# Side-chain requirements of a minibinder against SsrA-binding protein

The surface that the binder covers on bacterial SsrA-binding protein spans strands, short helices and the loops between them. It mixes exposed hydrophobic side chains with tyrosines and basic residues. The binder is a helical protein of 79 residues.

Target sequence: MTPSKPRPKKAGRSSPSSRGPAQKPAERILSVARNRRAQFEYEVVDSVEAGMVLTGTEVKSLRDGKVQLVDAYATCEHGVATLHHAHIAEYGNGTYANHDPVRSRRLLLHRTEIDRLARKTAEKGFTLIPLEIYFKGPRAKVKLGLCRGKDVRDKRDTIRARDERRAALREARGDG

Starting binder sequence: MSERRLFYYKMFYFQNMMEKYAEQGLSNDEIERRTDELLERVDEMDSDEMLALIEEAEKEDPKFLEKLKDFVEMMEEAE

Here is the predicted structure of the unmutated complex.
């Protein structure tokens, strides 16, 4: 004979039976890609979330994780935010009209953020770097970082720029 | 239709409307406002409501249904 254990009954205080007010469901977030190199090479000073204007084949490739952010950056110019050099692979099946993997893509940000970021990136040493791509429900989003190079990286960029200037100056003097 | 397919219909509709708003030259603030409102409405839609919305979109773009079908087939392909 095996006695069954009664289910604990949770009798709350007497309260009105009501469902809470209608609520938006919590947004599901699907992480797609992270730019891990950026966190080692830059100091991230600030970040902002932007939407992306994508094609259907780009959406499919993103959901398959076929994206590379290593060379990507963003600009804010003339009231427009744009993502450059993000590589979203072509979708390889069937006869679908595909996208250019490295086309520039419009970003959706509030105008006040576009203006703020435009001012910040006009300062020497600041760059907008995509840190992460993810989906919030059906929407594709990118987290943009306002980034400044670390000391070691800054030295290398300075040396390269100096060397290019010296080469250009020699050509301008007509050493040829 | 299945919940998964309904989600793909909603996803395509959002991407299509964002492209349309951008082509119309709307400001980013206006696009965000419209897409936020759209998300609230569309997220709650069942299959019949979503299909009605698609029928309205087809009136504006005769190729909308063809593009939607292509997108859904692509999303449902196993890789």
């Amino acid at each position: 004979m095996t006695p069954s254990k009664p289910r604990p009954k949770k009798a709350g205080r007497s309260s009105p039976s009501s469902r809470g007010p209608a609520q938006k469901p919590a947004e599901r977030i699907l992480s797609v890609a992270r730019n891990r190199r950026a966190q080692f090479e830059y100091e991230v000073v600030d970040s902002v979330e932007a939407g992306m204007v994508l094609t259907g084949t780009e959406v499919k490739s993103l959901r398959d994780g076929k994206v590379q952010l290593v060379d990507a950056y963003a600009t804010c110019e003339h009231g427009v935010a744009t993502l450059h050099h993000a590589h979203i692979a072509e979708y390889g099946n069937g006869t679908y009209a595909n996208h250019d993997p490295v086309r520039s893509r419009r970003l959706l940000l509030h105008r006040t953020e576009i203006d703020r970021l435009a001012r910040k990136t006009a300062e020497k040493g600041f760059t907008l770097i995509p840190l992460e791509i993810y989906f919030k429900g059906p929407r594709a989003k990118v987290k943009l970082g306002l980034c400044r190079g670390k000391d070691v990286r800054d030295k290398r960029d300075t040396i390269r720029a100096r060397d290019e200037r010296r080469a250009a100056l020699r050509e301008a003097r007509g050493d040829g | 239709m299945s919940e998964r397919r309904l989600f793909y219909y909603k996803m395509f509709y959002f991407q299509n409307m964002m492209e349309k708003y951008a082509e119309q030259g709307l400001s980013n603030d206006e696009i965000e406002r419209r897409t936020d409102e759209l998300l609230e409405r569309v997220d709650e839609m069942d299959s019949d409501e979503m299909l009605a919305l698609i029928e309205e979109a087809e009136k504006e773009d005769p190729k909308f249904l063809e593009k939607l079908k292509d997108f859904v087939e692509m999303m449902e392909e196993a890789e």

At the outset, binder helix 1 runs across the target's P138, V59, V53 and L108. Helix 2 meets target R106, the stretch from L108 to R111, and R139, while helix 4 and the tail reach target G56, K60, Y91 and Y96. Each mutant carries one swap and is compared with the baseline, the best design up to that point. All structures and changes in binding are computed by a model that evaluates predicted interfaces, and none is measured.

## 1. F14W

Binder F14, in helix 1, rests against target P138 and is swapped for the larger tryptophan. Predicted binding is essentially unchanged. The indole lies against target R139 instead, apparently trading one contact for another of similar value. The starting design remains the baseline.

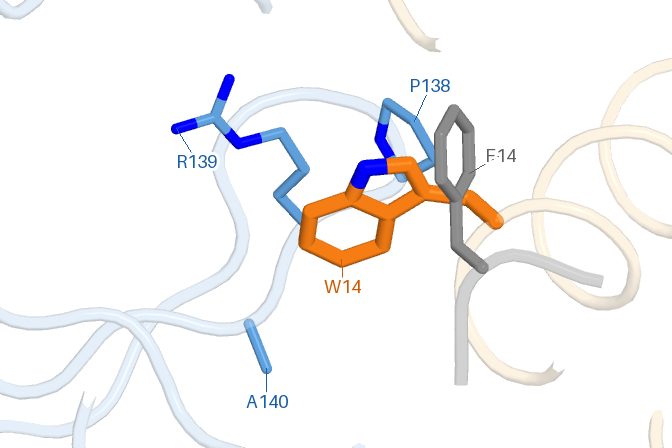
F14W near target P138, R139 and A140, with the old side chain in gray, the new one in orange and target residues in blue. The close-ups each come from a single predicted structure, whose polar contacts are dashed; the text follows the consensus of the predictions, so the two can differ.

## 2. F7L

Earlier in helix 1, binder F7 covers the target's loop residues G137 and P138. The swap to leucine is predicted to strengthen binding. L7 retains P138 and gives up G137, so added contact does not explain the gain; a smaller aliphatic group may simply sit more comfortably against this loop. F7L is carried forward as the new baseline.

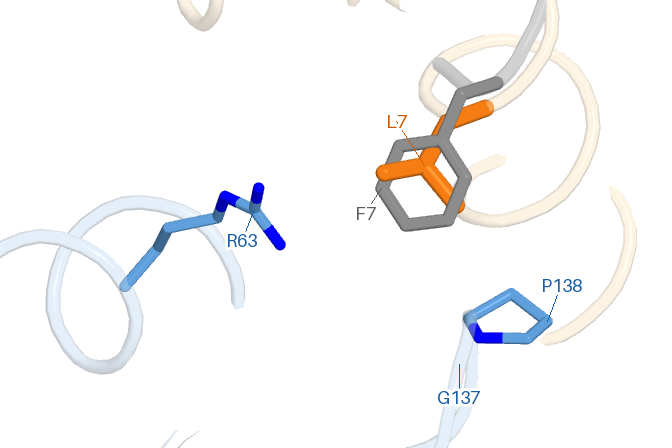
F7L beside target R63, G137 and P138.

## 3. M18F

Binder M18, also in helix 1, lies on L108 in a target strand. Phenylalanine here is predicted to weaken binding greatly, and the baseline keeps its methionine. The ring touches target V53 as well as L108, and small contacts appear elsewhere, but binder Q15 loses target V59 and binder E19 loses target L54 and T55. A rigid ring probably displaces its helix where a flexible methionine can adapt.

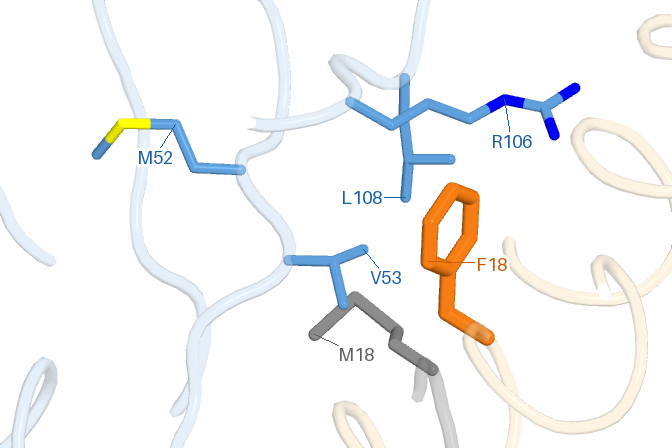
M18F among target M52, V53, R106 and L108.

## 4. A78M

Binder A78 sits in the C-terminal tail and has no lasting contact with the target. Swapping it for methionine leaves predicted binding about the same. The longer side chain finds no steady partner either, so its hydrophobic surface presumably goes unused. The swap is not retained.

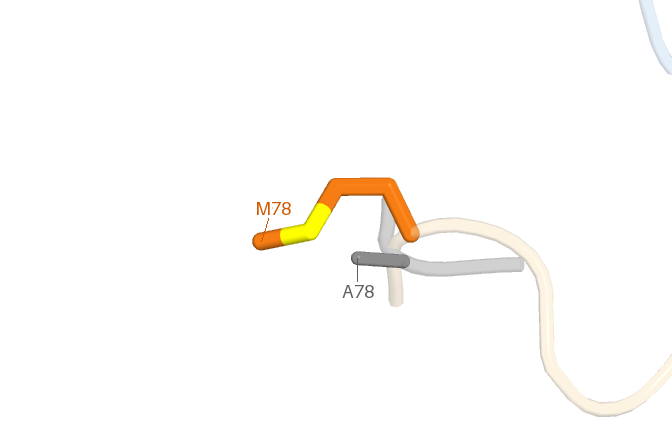
A78M, with no target residue near enough to be drawn.

## 5. D29Q

Near the start of helix 2, binder D29 touches target H110 and R111 and hydrogen-bonds to the R111 backbone. The glutamine mutant is predicted to weaken binding and is set aside. Q29 still touches R111, but the hydrogen bond and the H110 contact disappear. A short carboxylate seems better placed to accept a bond from the backbone in this basic region than a longer, neutral amide.

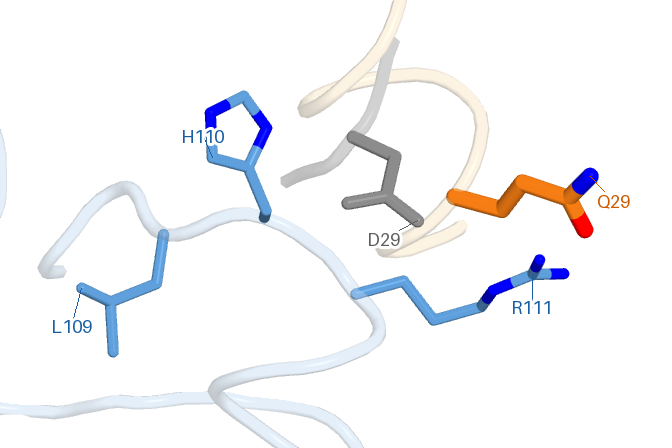
D29Q next to target L109, H110 and R111.

## 6. E3D

Binder E3, at the beginning of helix 1, makes no steady contact with the target. Shortening it to aspartate has no appreciable effect on predicted binding. D3 is equally unengaged and keeps the same charge, which probably accounts for the result. The baseline stands.

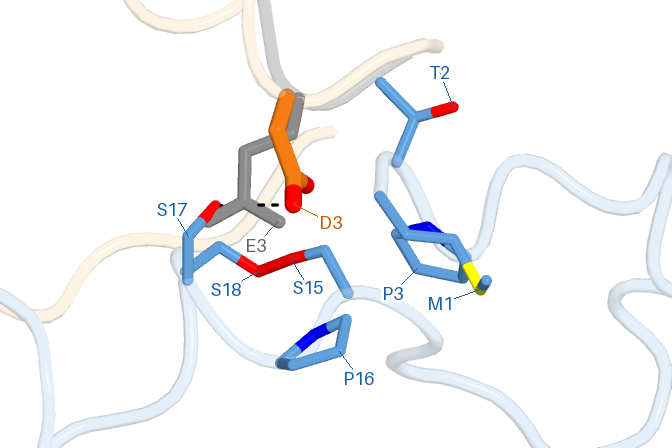
E3D, with the old binder laid onto the new pose, near target M1 to P3 and S15 to S18.

## 7. E77A

In the tail, binder E77 hydrogen-bonds to target Y91 and Y96 and leans on Y96. Truncation to alanine is predicted to weaken binding, so the glutamate stays. A77 only grazes Y91. Tyrosine hydroxyls are good donors to a carboxylate, and losing that pairing likely loosens this end of the binder.

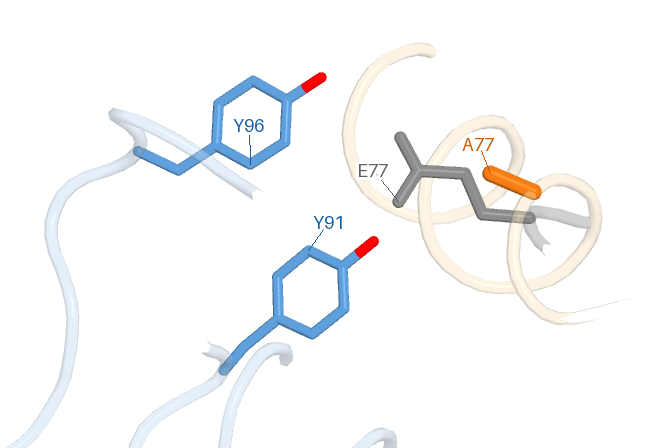
E77A facing target Y91 and Y96.

## 8. M11Y

Binder M11 projects from helix 1 onto target F135 and P138. With tyrosine in its place, binding is predicted to weaken sharply, and the mutant is discarded. The model cannot settle on a reliable arrangement of the complex, so no new contacts can be assigned. One plausible reading is that a stiff ring with a polar tip cannot follow methionine's path into this hydrophobic site.

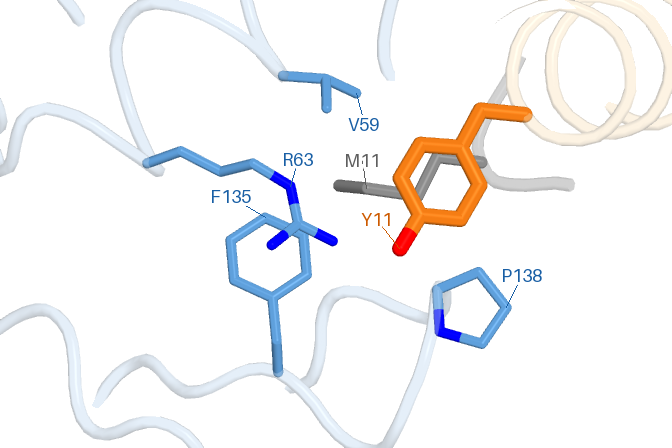
M11Y with target V59, R63, F135 and P138.

## 9. E3P

Binder E3, which has no regular partner on the target, is now swapped for proline. The model predicts about the same binding as for the baseline, which is kept. Proline also stays clear of any stable contact. It is commonly tolerated in the first turn of a helix, and the charge at this position appears dispensable.

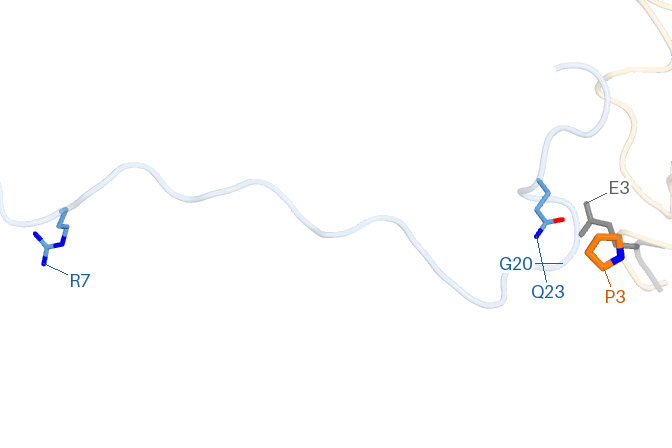
E3P shown with target R7, G20 and Q23.

## 10. E79D

The binder's C-terminal residue, E79, forms a salt bridge with target K66 while lying near the like charge of target D64. Aspartate makes little difference to predicted binding and is not adopted. D79 preserves the salt bridge and remains close to D64, now touching it. The balance of attraction and repulsion is presumably much as before.

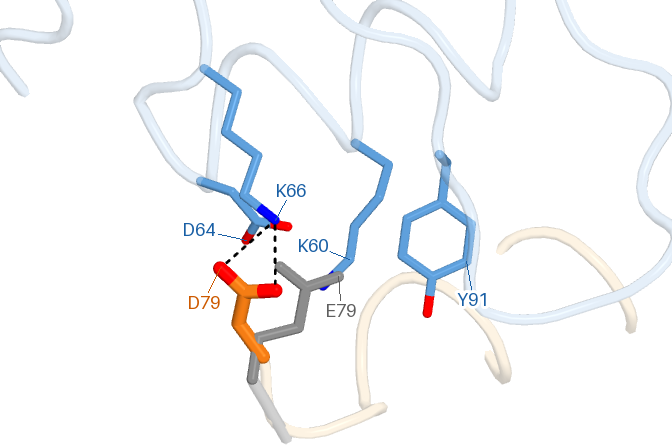
E79D among target K60, D64, K66 and Y91.

## 11. E19D

Binder E19, in helix 1, lies along the target's loop residues L54 and T55. The swap to aspartate, which removes a single methylene, is predicted to weaken binding severely. D19 loses both contacts and merely brushes target V53. Since the charge is conserved, the glutamate's reach probably matters, and aspartate's poorer helix propensity may add to the cost. The baseline retains E19.

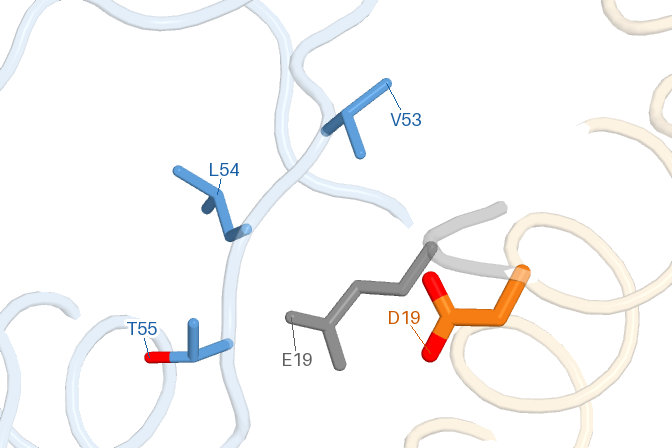
E19D beside target V53, L54 and T55.

## 12. E32P

Within helix 2, binder E32 contacts target L108 and H110 and hydrogen-bonds to the backbone of L109. For the proline mutant, the prediction is much weaker binding, and the baseline is unchanged. No dependable bound arrangement emerges. Proline lacks the amide hydrogen needed inside a helix, so it likely distorts the segment that also presents binder N28 and D29.

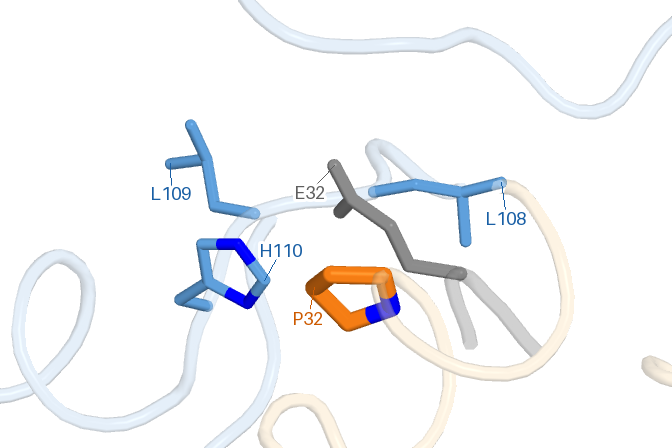
E32P laid onto the earlier design's pose, with target L108, L109 and H110.

## 13. D70E

Binder D70, in helix 4, makes only glancing contact with target Y96. Lengthening it to glutamate is predicted to leave binding roughly where it was. E70 does settle against Y96, but this peripheral contact seems to be worth little. The swap is not carried forward.

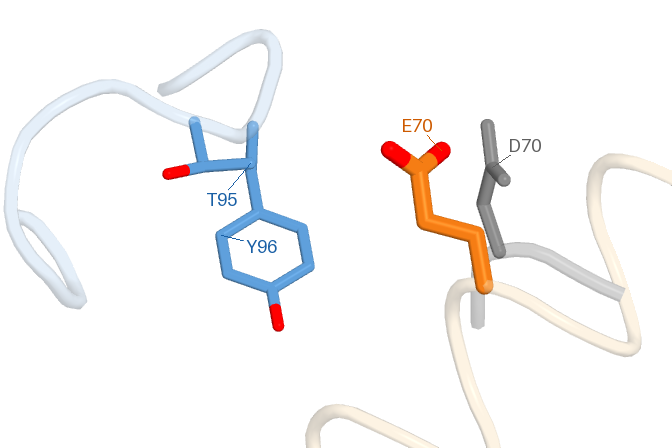
D70E near target T95 and Y96.

## 14. E77P

Binder E77, the hydrogen-bond partner of target Y91 and Y96, is here swapped for proline. This is predicted to weaken binding, and the mutant is dropped. P77 holds no steady contact with the target. Alanine and proline have very different backbone preferences yet fare alike, which points to the missing glutamate side chain as the shared cause.

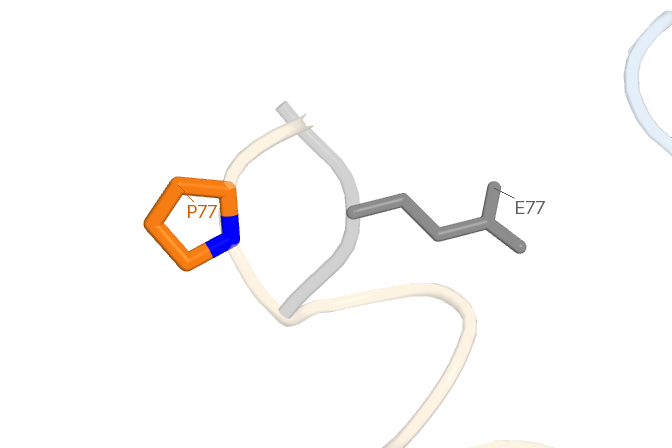
E77P, with the old binder laid onto the new pose and no target residue close enough to draw.

## 15. M11I

Isoleucine, a hydrophobic residue of similar size, replaces binder M11 over target F135 and P138. A large loss of binding is predicted, so methionine remains. I11 touches target R63 and P138 but misses F135. Binder Q15 gains a hydrogen bond to the target's L54 backbone, while binder E19 leaves L54 and T55 and binder L26 loses its backbone bond to target R106. Hydrophobicity alone appears insufficient: branching near the backbone may shorten the reach and reseat helix 1.

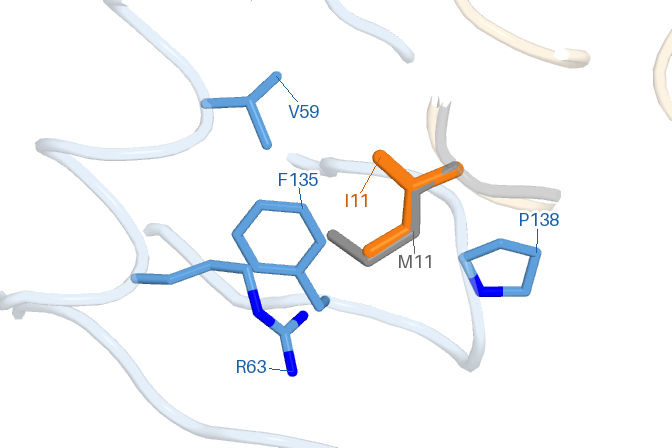
M11I with target V59, R63, F135 and P138.

## 16. T35S

Binder T35, in helix 2, hydrogen-bonds to target R139. Serine, which keeps the hydroxyl and drops the methyl group, is predicted to weaken binding. The bond to R139 survives, so the residue's own contacts do not explain the decline. The methyl may help orient the hydroxyl or support packing within the binder. T35 stays in the baseline.

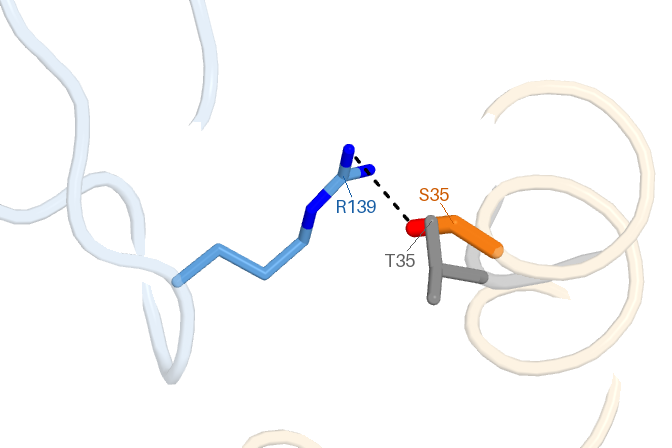
T35S beside target R139.

## 17. M11T

Binder M11, in contact with target F135 and P138, is swapped for the small, polar threonine. The mutant is predicted to weaken binding substantially and is not kept. T11 reaches only P138, and binder E19 again parts from target L54 and T55; new hydrogen bonds from binder N28, E77 and E79 do not compensate. Together with tyrosine and isoleucine, this suggests that the site needs a long, unbranched, flexible side chain.

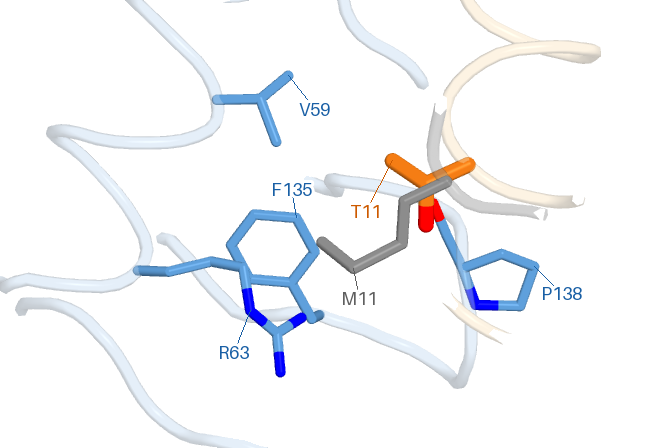
M11T with target V59, R63, F135 and P138.

## 18. E32I

Binder E32 lies on target L108 and H110 and bonds to the L109 backbone. Swapping it for isoleucine is predicted to strengthen binding greatly, and E32I joins F7L in the baseline. I32 nestles against L108, L109 and H110. It cannot make the glutamate's hydrogen bond, but binder N28 now bonds to the L109 backbone. Binder Q15 also gains a bond to the target's L54 backbone and binder A22 meets target V53, while a few contacts lapse, including the bond from binder E77 to target Y96. The likely explanation is that this patch prefers a nonpolar side chain to a partly buried charge, provided the helix stays intact.

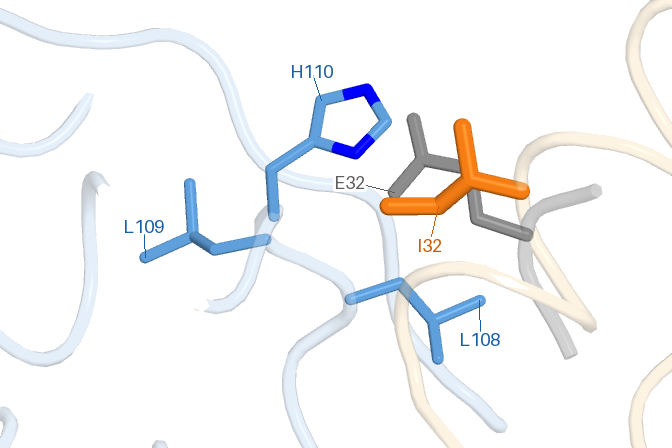
E32I against target L108, L109 and H110.

## What the target asks of a binder

The best design overall is F7L/E32I. It has a confidently modelled interface and is predicted to bind far more strongly than the starting design.

Final binder sequence: MSERRLLYYKMFYFQNMMEKYAEQGLSNDEIIRRTDELLERVDEMDSDEMLALIEEAEKEDPKFLEKLKDFVEMMEEAE

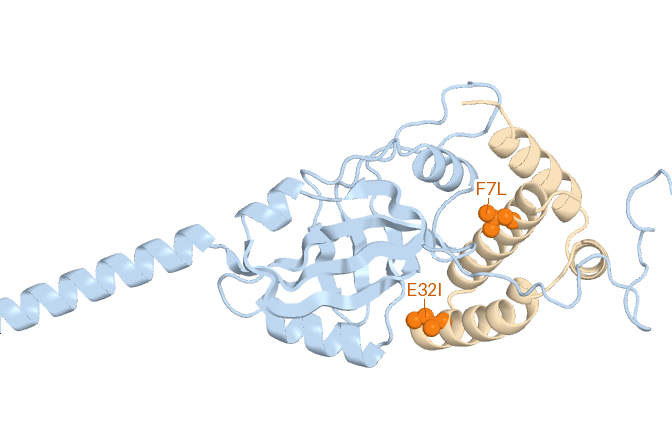
The whole final complex, with the target in pale blue, the binder in pale orange and the side chains that differ from the start as orange spheres.

The predictions favor closely fitted aliphatic side chains on the target's hydrophobic patches. At target F135 and P138, that means a slender methionine at binder position 11, with leucine preferred to phenylalanine at position 7. Around target L108, it means methionine at position 18 and isoleucine at position 32.

Around these patches, the predictions favor polar residues of the right reach: glutamate at binder position 19 along target L54, aspartate at 29 for the target's R111 backbone, threonine at 35 beside target R139, and glutamate at 77 for target Y91. Binder N28, D36, F71, M74 and M75 also contact the target in the final model, but their preferences are untested. Binder positions 3, 14, 70, 78 and 79 tolerate the swaps tried without benefiting from them.

The predictions argue against aromatic rings at binder positions 11 and 18, β-branched residues at 11, shorter side chains at 19, 35 and 77, glutamine at 29, and proline at 32 within helix 2.